Redesigning a nanobody against an anti-sigma factor antagonist

The starting design is a 121-residue nanobody directed at an anti-sigma factor antagonist from Streptosporangiaceae. All structures and binding effects here come from computation, not measurement.

Target: MRHQHLPGLSLIALAGEIDRTTSAQLADYVARVRRAGDHVVFDLTELRFLDSSGLRVLLMCAQACAAEGVQVHLAGARAAPARLLTTTGLGGHLPVHAEVEQAITAAVTQGG

Starting design: QVQLVESGGGLVQAGGSLRLSCAASGYIFGHSIMGWFRQAPGKEREGVAAMLSRSGVTLYADSVKGRFTISRDKGKNTVYLQMDSLKPEDTATYYCAANNLVTARNTYEHWGQGTQVTVSS

Predicted starting complex, target first:
């Protein structure tokens, strides 16, 4: 996991597998690196696996962001993570983008 | 090798303006963002303004929105920060940075040495 703070936005890049054995580590990482009042973009480009426990972490982050008037965006999901997002209908609840730059653009245009 | 050189810092009265410049020398191909960060004594470094290289989309911290404007020259080798309506709270060392957008596999960044901006009341 890696992150980058941009003005008004936190970019969090995920890789490998997020499941029941790793989702607590993701939750701790997000809590440590997220800044209050920032939009959040999760880059899922290198994520190979995501299950309901990992999805719950993303949704909890979205609830925290919503309380601050900002949004969570998902970008670059492929293969199994993309199928999970489609199967759960999460794409109807969180903005999903093909690429990270599209997610950043959407985040900065919604504030205005 | 990439070098970033900031200029334009100084002392200014509250309500005044400054224009910072960041001249990039060397090869910066592959960087997807250029921008400005600042650090005041006793505080963490924060992003001020940034521009995505391909689209030209700009990002601003809420604290500077409407007062600061990031831009670049036609050659795309120089990035500017126009700072208007300056406040004492803007006092900081300002750093230019050229970065890729972080990925799980790849992080690449260059930083300038910083230029001091001091805003007096």
């Amino acid at each position: 996991m890696r992150h980058q703070h941009l003005p008004g936005l936190s970019l969090i890049a995920l890789a490998g597998e997020i499941d029941r054995t790793t989702s607590a580590q993701l939750a701790d990482y997000v809590a440590r690196v997220r800044r209050a009042g920032d939009h959040v973009v999760f880059d899922l480009t290198e994520l190979r696996f995501l299950d309901s426990s990992g999805l719950r972490v993303l949704l909890m982050c979205a609830q925290a962001c919503a309380a601050e008037g900002v949004q969570v965006h998902l970008a670059g999901a492929r293969a199994a993570p993309a199928r999970l997002l489609t199967t759960t209908g999460l794409g109807g609840h969180l903005p999903v983008h093909a690429e990270v730059e599209q997610a950043i653009t959407a985040a900065v245009t919604q504030g205005g | 090798q990439v070098q970033l050189v900031e200029s334009g810092g100084g002392l200014v009265q509250a309500g005044g303006s400054l224009r910072l410049s960041c001249a990039a020398s060397g090869y910066i191909f592959g960087h997807s963002i250029m921008g400005w960060f600042r650090q005041a004594p006793g505080k963490e470094r924060e992003g001020v303004a940034a521009m995505l290289s391909r689209s030209g989309v700009t990002l601003y911290a809420d604290s500077v929105k409407g007062r600061f404007t990031i831009s670049r020259d036609k050659g795309k080798n120089t990035v500017y920060l126009q700072m208007d309506s300056l406040k004492p709270e803007d006092t900081a060392t300002y750093y230019c940075a050229a970065n890729n957008l972080v990925t799980a596999r790849n992080t690449y960044e260059h930083w300038g040495q910083g230029t001091q901006v001091t805003v007096s009341s």

Numbering is sequential along each chain, rather than following an antibody scheme. The nanobody's CDR3 lies along the target's N-terminal strand, hydrogen bonding to Arg2 and Gln4. From CDR1, Ile33 touches target Leu6. CDR2 reaches the target helix bearing Glu101, Ile104 and Val108, with binder Leu59 spanning strand and helix. Each design alters the working design, initially this one, and replaces it only if predicted to bind better.

1. Problem: Will the target be bound less tightly after Val57Thr, Val102Leu and Thr103Ser? Solution: No, more tightly, by prediction. In CDR2, Thr57 adds a hydroxyl that hydrogen bonds to target Thr105, which valine only grazed. In CDR3, Leu102 keeps valine's strand contacts and adds a backbone hydrogen bond to target Arg2, while Ser103 meets target Val100. The gain, which cannot be assigned to one change, comes despite losing binder Arg105's salt bridge to target Glu46. All three changes enter the working design.

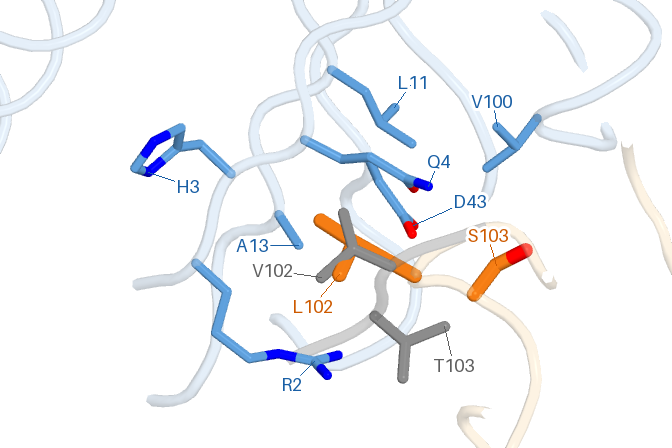
Val102Leu and Thr103Ser near target Arg2, Gln4 and Val100, with old side chains gray, new ones orange and target residues blue. Here and below, any dashes link polar atoms that lie close in one sampled model; only those that persist from model to model count as bonds in the text.

2. Problem: Are Ser32His, Ile33Val, Leu101Tyr and Asn106Asp a good or bad idea for binding? Solution: A bad idea; predicted binding drops. Tyr101 in CDR3 hydrogen bonds to target Glu101 but gives up leucine's contact with target Ile104. The shorter Val33 scarcely reaches target Leu6, and binder Leu102 loses target Arg2 and His3. New polar contacts apparently fail to repay the lost packing.

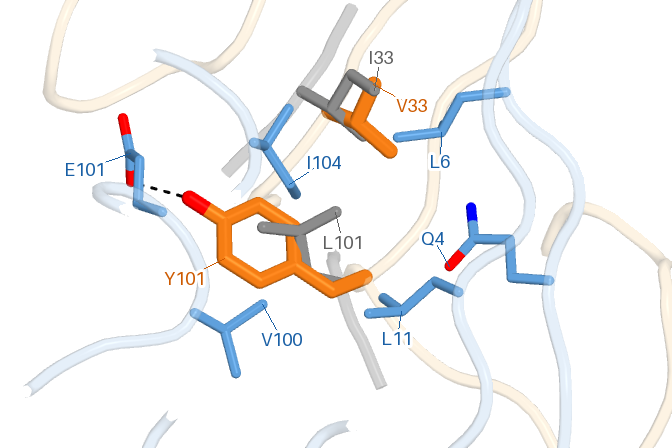
Leu101Tyr and Ile33Val with target Leu6, Glu101 and Ile104.

3. Problem: Is the Ser53Thr, Thr107Ser, Tyr108Glu variant a poorer binder than the working design? Solution: No, it is predicted to be about equivalent. None of these CDR2 and CDR3 positions steadily touches the target before or after, which may explain the tolerance. The working design stays.

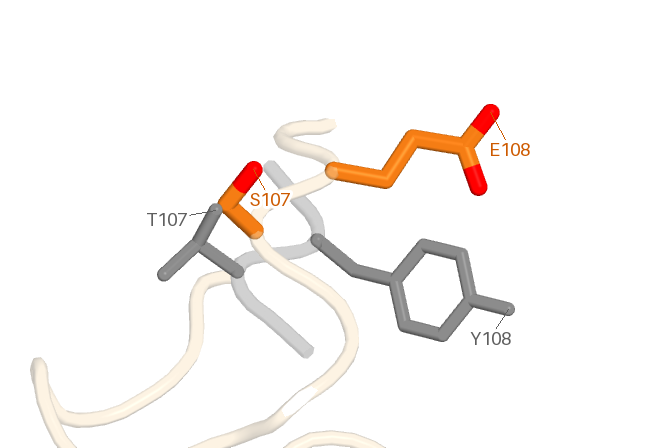
Thr107Ser and Tyr108Glu, with no target residue close enough to draw.

4. Problem: Do Met34Ile, Thr57Val, Leu102Val and Tyr108Glu make a weaker binder? Solution: Not weaker, just about equivalent in the model. Val102 reproduces leucine's strand contacts, and Val57 still rests on target Thr105 without the hydrogen bond, so that bond looks dispensable. Binder positions 34 and 108 stay off the interface. Nothing is carried forward.

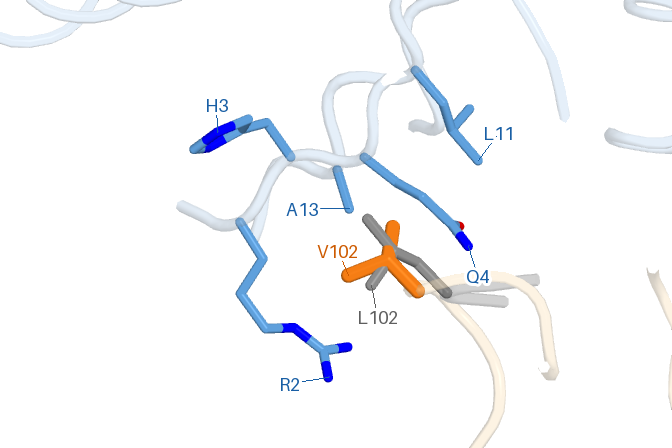
Leu102Val beside target Arg2, His3, Gln4 and Leu11.

5. Problem: Will binding be less tight after Met34Val, Asn99Leu, Ala104Ser and Tyr108Glu? Solution: No, it is predicted to be tighter. Neither the old nor the new residues, in CDR1 and CDR3, make steady target contact, so contacts do not explain the gain. An effect on loop shape is one possibility. All four changes join the working design.

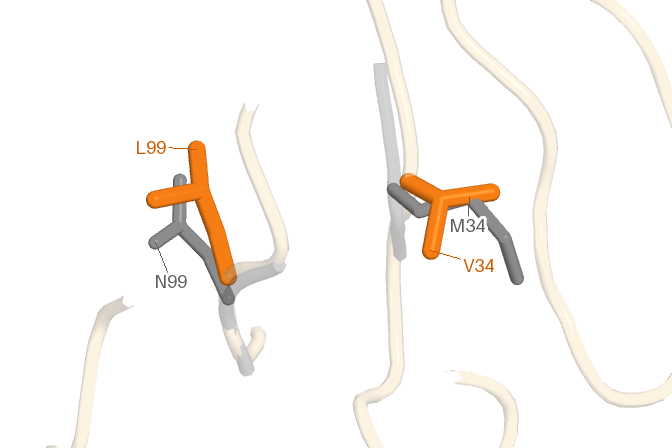
Asn99Leu and Met34Val, with no target residue near enough to show.

6. Problem: Good idea or bad for binding: Ser55Val, Thr57Ser, Leu59Val and Ser103Asp? Solution: Bad; predicted affinity falls sharply. Leu59 covers target Leu6, Pro7, Ile104 and Val108, whereas the smaller valine keeps only Pro7 and Val108. Ser57 barely reaches target Thr105, and Asp103 puts a negative charge beside target Asp43. Lost packing and repulsion could both contribute.

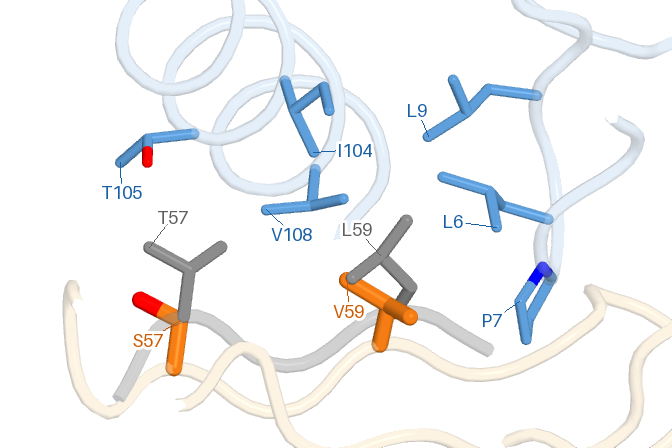
Leu59Val and Thr57Ser facing target Leu6, Pro7, Ile104, Thr105 and Val108.

7. Problem: Is the Ser55Val, Asn100Glu, Leu102Glu variant a poorer binder? Solution: Yes, it is predicted to be poorer. Glu100 preserves the backbone hydrogen bond to target Gln4. Glu102 forms a salt bridge with target Arg2, but loses leucine's backbone bond to Gln4 and its packing on Arg2, His3 and Ala13. A charge pair seems a poor substitute for that close fit.

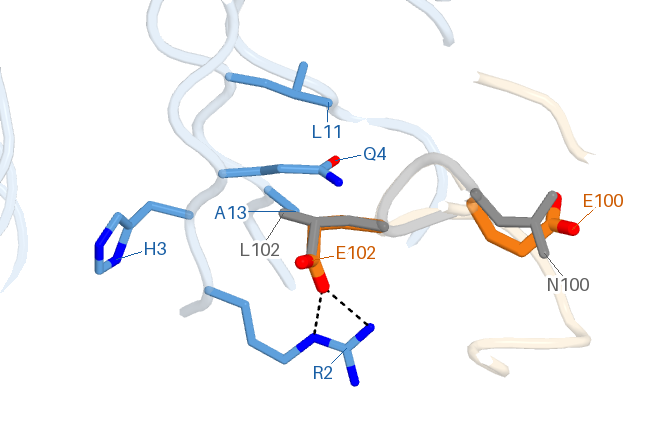
Leu102Glu and Asn100Glu along target Arg2, His3, Gln4 and Ala13.

8. Problem: Do Leu52Phe, Leu59Arg and Leu101Ile weaken the binder? Solution: Yes, greatly, according to the prediction. All three leucines touch target Ile104 in the working design. The variant has no reliably modelled placement, so its contacts cannot be read, though a charged arginine is plausibly unwelcome on this hydrophobic patch.

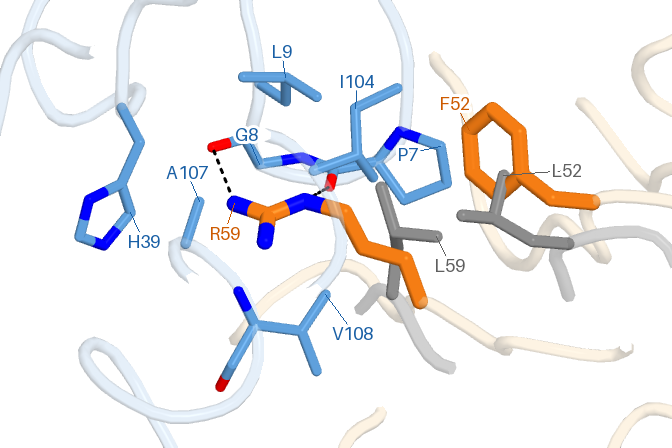
Leu59Arg and Leu52Phe with target Pro7, Ile104 and Val108.

9. Problem: Will the target be held less tightly after Ser32Gly, Leu52Gln, Arg54Tyr and Leu101Thr? Solution: Yes, less tightly in the model. In CDR2, Gln52 hydrogen bonds to target Thr105 and the Glu101 backbone, but Tyr54 forfeits arginine's salt bridge to Glu101. The small Thr101 loses leucine's packing on target Glu101 and Ile104. These losses on the helix probably outweigh the new bonds.

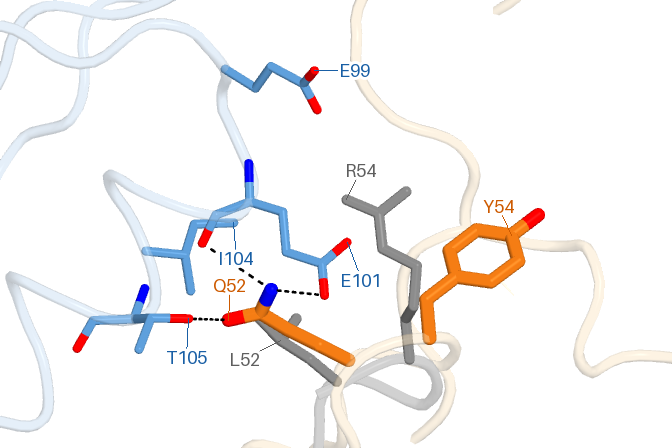
Leu52Gln and Arg54Tyr beside target Glu101, Ile104 and Thr105.

10. Problem: Are Leu52Tyr, Leu59Phe, Asn100Asp and Leu102Asn good or bad for binding? Solution: Bad, with a large predicted drop. The nanobody shifts, and neither Asp100 nor Asn102 keeps the backbone bonds to the target strand. Phe59 misses target Leu6. Tyr52 gains hydrogen bonds to the helix, but apparently cannot compensate.

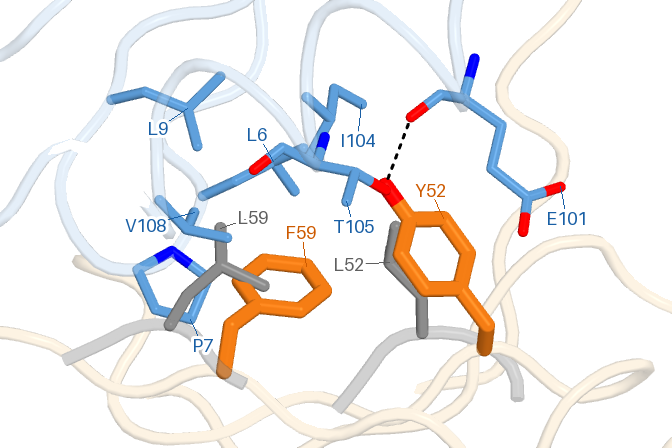
Leu59Phe and Leu52Tyr with target Leu6, Pro7, Glu101, Ile104 and Thr105.

11. Problem: Is the Leu52Phe, Leu59Gln, Leu102Ala variant a poorer binder? Solution: Yes, far poorer by prediction. Phe52 retains leucine's partners, and Ala102 keeps the backbone bonds while losing target Ala13. Polar Gln59 hydrogen bonds to the target's Pro7 backbone but abandons Leu6 and Ile104, and binder Thr57 loses target Thr105. Backbone pairing alone seems insufficient when hydrophobic packing thins.

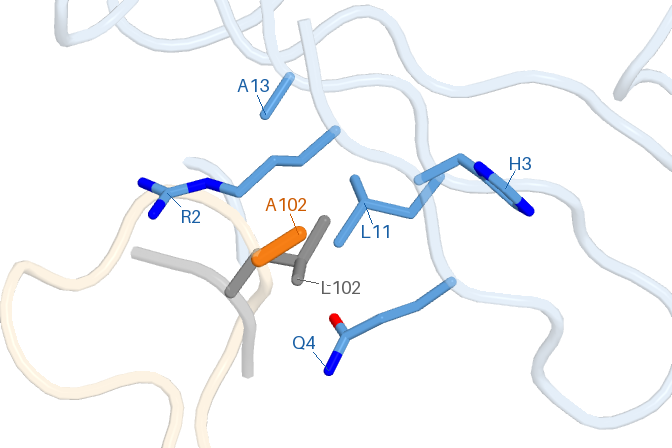
Leu102Ala against target Arg2, His3, Gln4 and Ala13.

12. Problem: Do Ser32Gly, Ser55Gly, Leu59Ile and Asn100Glu make binding weaker? Solution: Yes, much weaker, as modelled. Isoleucine matches leucine in size but branches nearer the backbone, and Ile59 loses target Leu6. Both glycines give up light contacts with the helix and may loosen their loops, so the blame cannot rest on Ile59 alone.

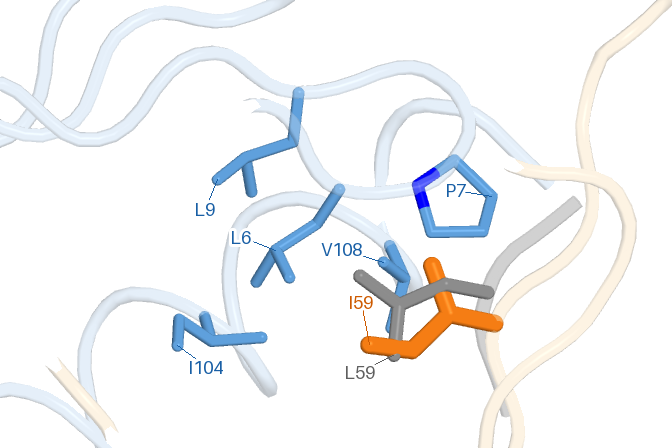
Leu59Ile among target Leu6, Pro7, Ile104 and Val108.

13. Problem: Will binding be less tight after Leu102Val, Ser103Arg, Thr107Ser and Glu108Tyr? Solution: No, about equally tight is the prediction. Val102 again packs along the target strand, though without the backbone bond to Arg2. Arg103 forms a salt bridge with target Asp43, which serine only brushed, yet the combination brings no net gain. The working design stays.

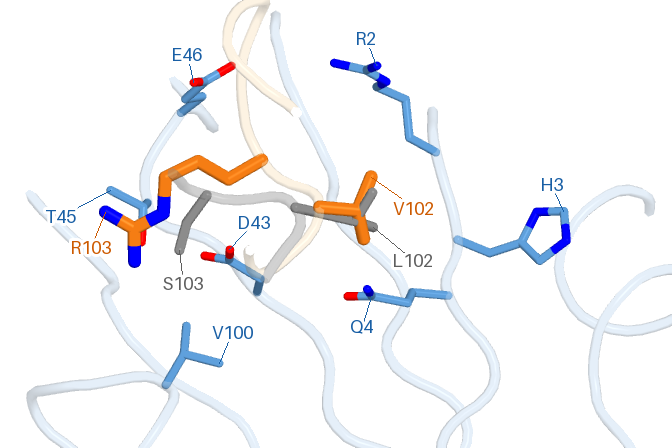
Leu102Val and Ser103Arg near target Arg2, Gln4, Asp43 and Thr45.

14. Problem: Good idea or bad for binding: Ser32Gly, Leu52Tyr and Thr58Ile? Solution: Bad; predicted binding falls steeply. Tyr52 still touches target Glu101 and Ile104, but binder Thr57 loses its hydrogen bond and binder Leu101 loses target Glu101. Gly32 and Ile58 shed faint contacts. The ring may crowd its neighbours, although these modest differences hardly explain so large a drop.

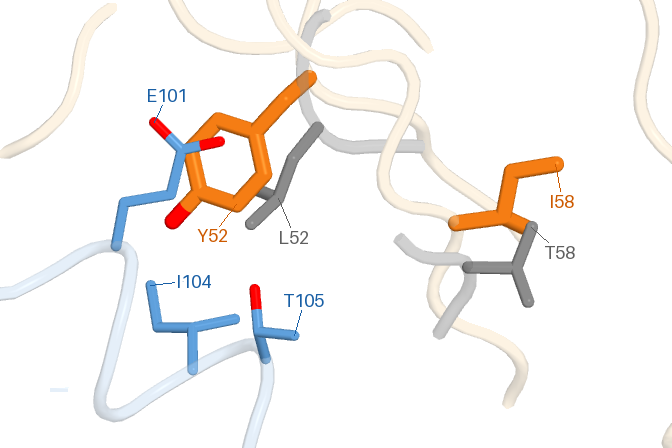
Leu52Tyr against target Glu101, Ile104 and Thr105.

15. Problem: Is the Ile33Leu, Thr57Ala, Leu59Ile, Leu102Asp variant a poorer binder? Solution: Yes, it is expected to be far poorer. The nanobody shifts, with Asp102 leaving the target's N-terminal strand and binder Asn100 losing its bond to Gln4. Leu33 keeps target Leu6, but Ala57 loses Thr105 and Ile59 loses Leu6 and Ile104. The hold on both strand and helix appears to suffer.

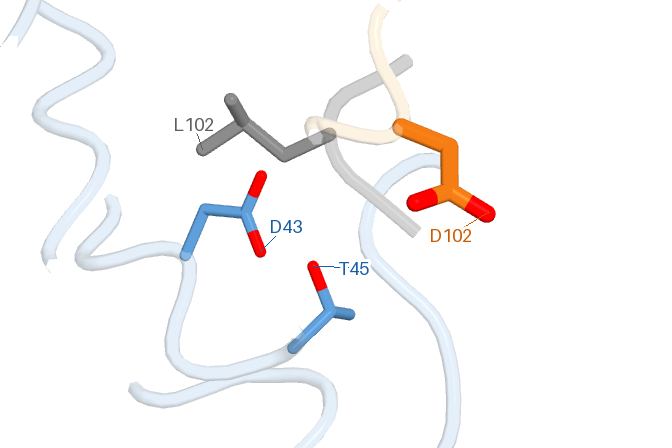
Leu102Asp near target Asp43 and Thr45, with the old binder laid onto the new pose.

16. Problem: Do Leu52Ile, Ser55Tyr and Leu102Arg make a weaker binder? Solution: Yes, a far weaker one in the prediction. Ile52 keeps its helix contacts and Tyr55 adds some. Arg102, however, leaves the strand for a salt bridge with target Glu101, and binder Asn100's bond to target Gln4 disappears. Losing the strand pairing is the likeliest cause.

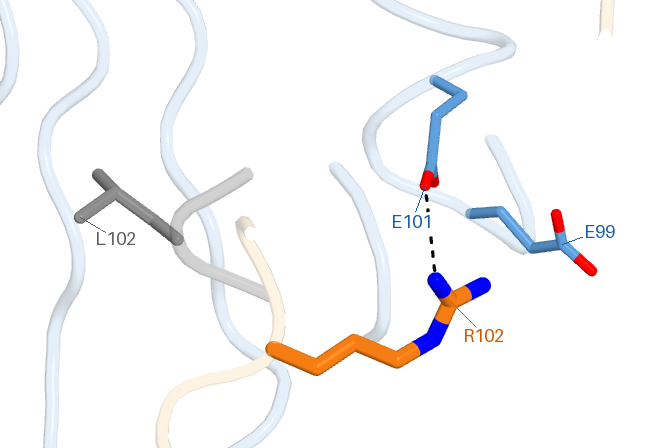
Leu102Arg with target Glu99 and Glu101, the old binder superimposed on the new pose.

The best overall is design 5, which carries Met34Val, Val57Thr, Asn99Leu, Val102Leu, Thr103Ser, Ala104Ser and Tyr108Glu. It is predicted to bind far better than the start, with a confidently modelled interface.

Final design: QVQLVESGGGLVQAGGSLRLSCAASGYIFGHSIVGWFRQAPGKEREGVAAMLSRSGTTLYADSVKGRFTISRDKGKNTVYLQMDSLKPEDTATYYCAALNLLSSRNTEEHWGQGTQVTVSS

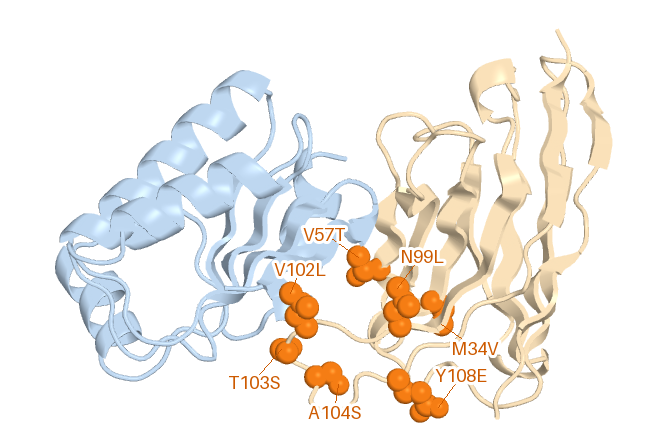
The final complex, with the target pale blue, the binder pale orange and side chains that differ from the start as orange spheres.

The predictions favor a binder that grips the target's N-terminal strand and neighbouring helix together, though the changes came in groups and individual roles are inferred. On the strand, they favor backbone bonds from binder positions 100 and 102, with leucine or valine at 102 and Ile33 against target Leu6. Across the hydrophobic patch they favor Leu59: every design replacing it loses contact with target Leu6, or any reliable placement, and fares far worse. On the helix they favor Leu52 and Leu101 against target Ile104, Arg54 paired with target Glu101, and threonine or valine at 57 against target Thr105.

They disfavor charged, polar or very small side chains at binder position 102, aromatic rings in place of the interface leucines, and probably an acid beside target Asp43. Above all, they disfavor trading snug nonpolar packing for an extra hydrogen bond or salt bridge.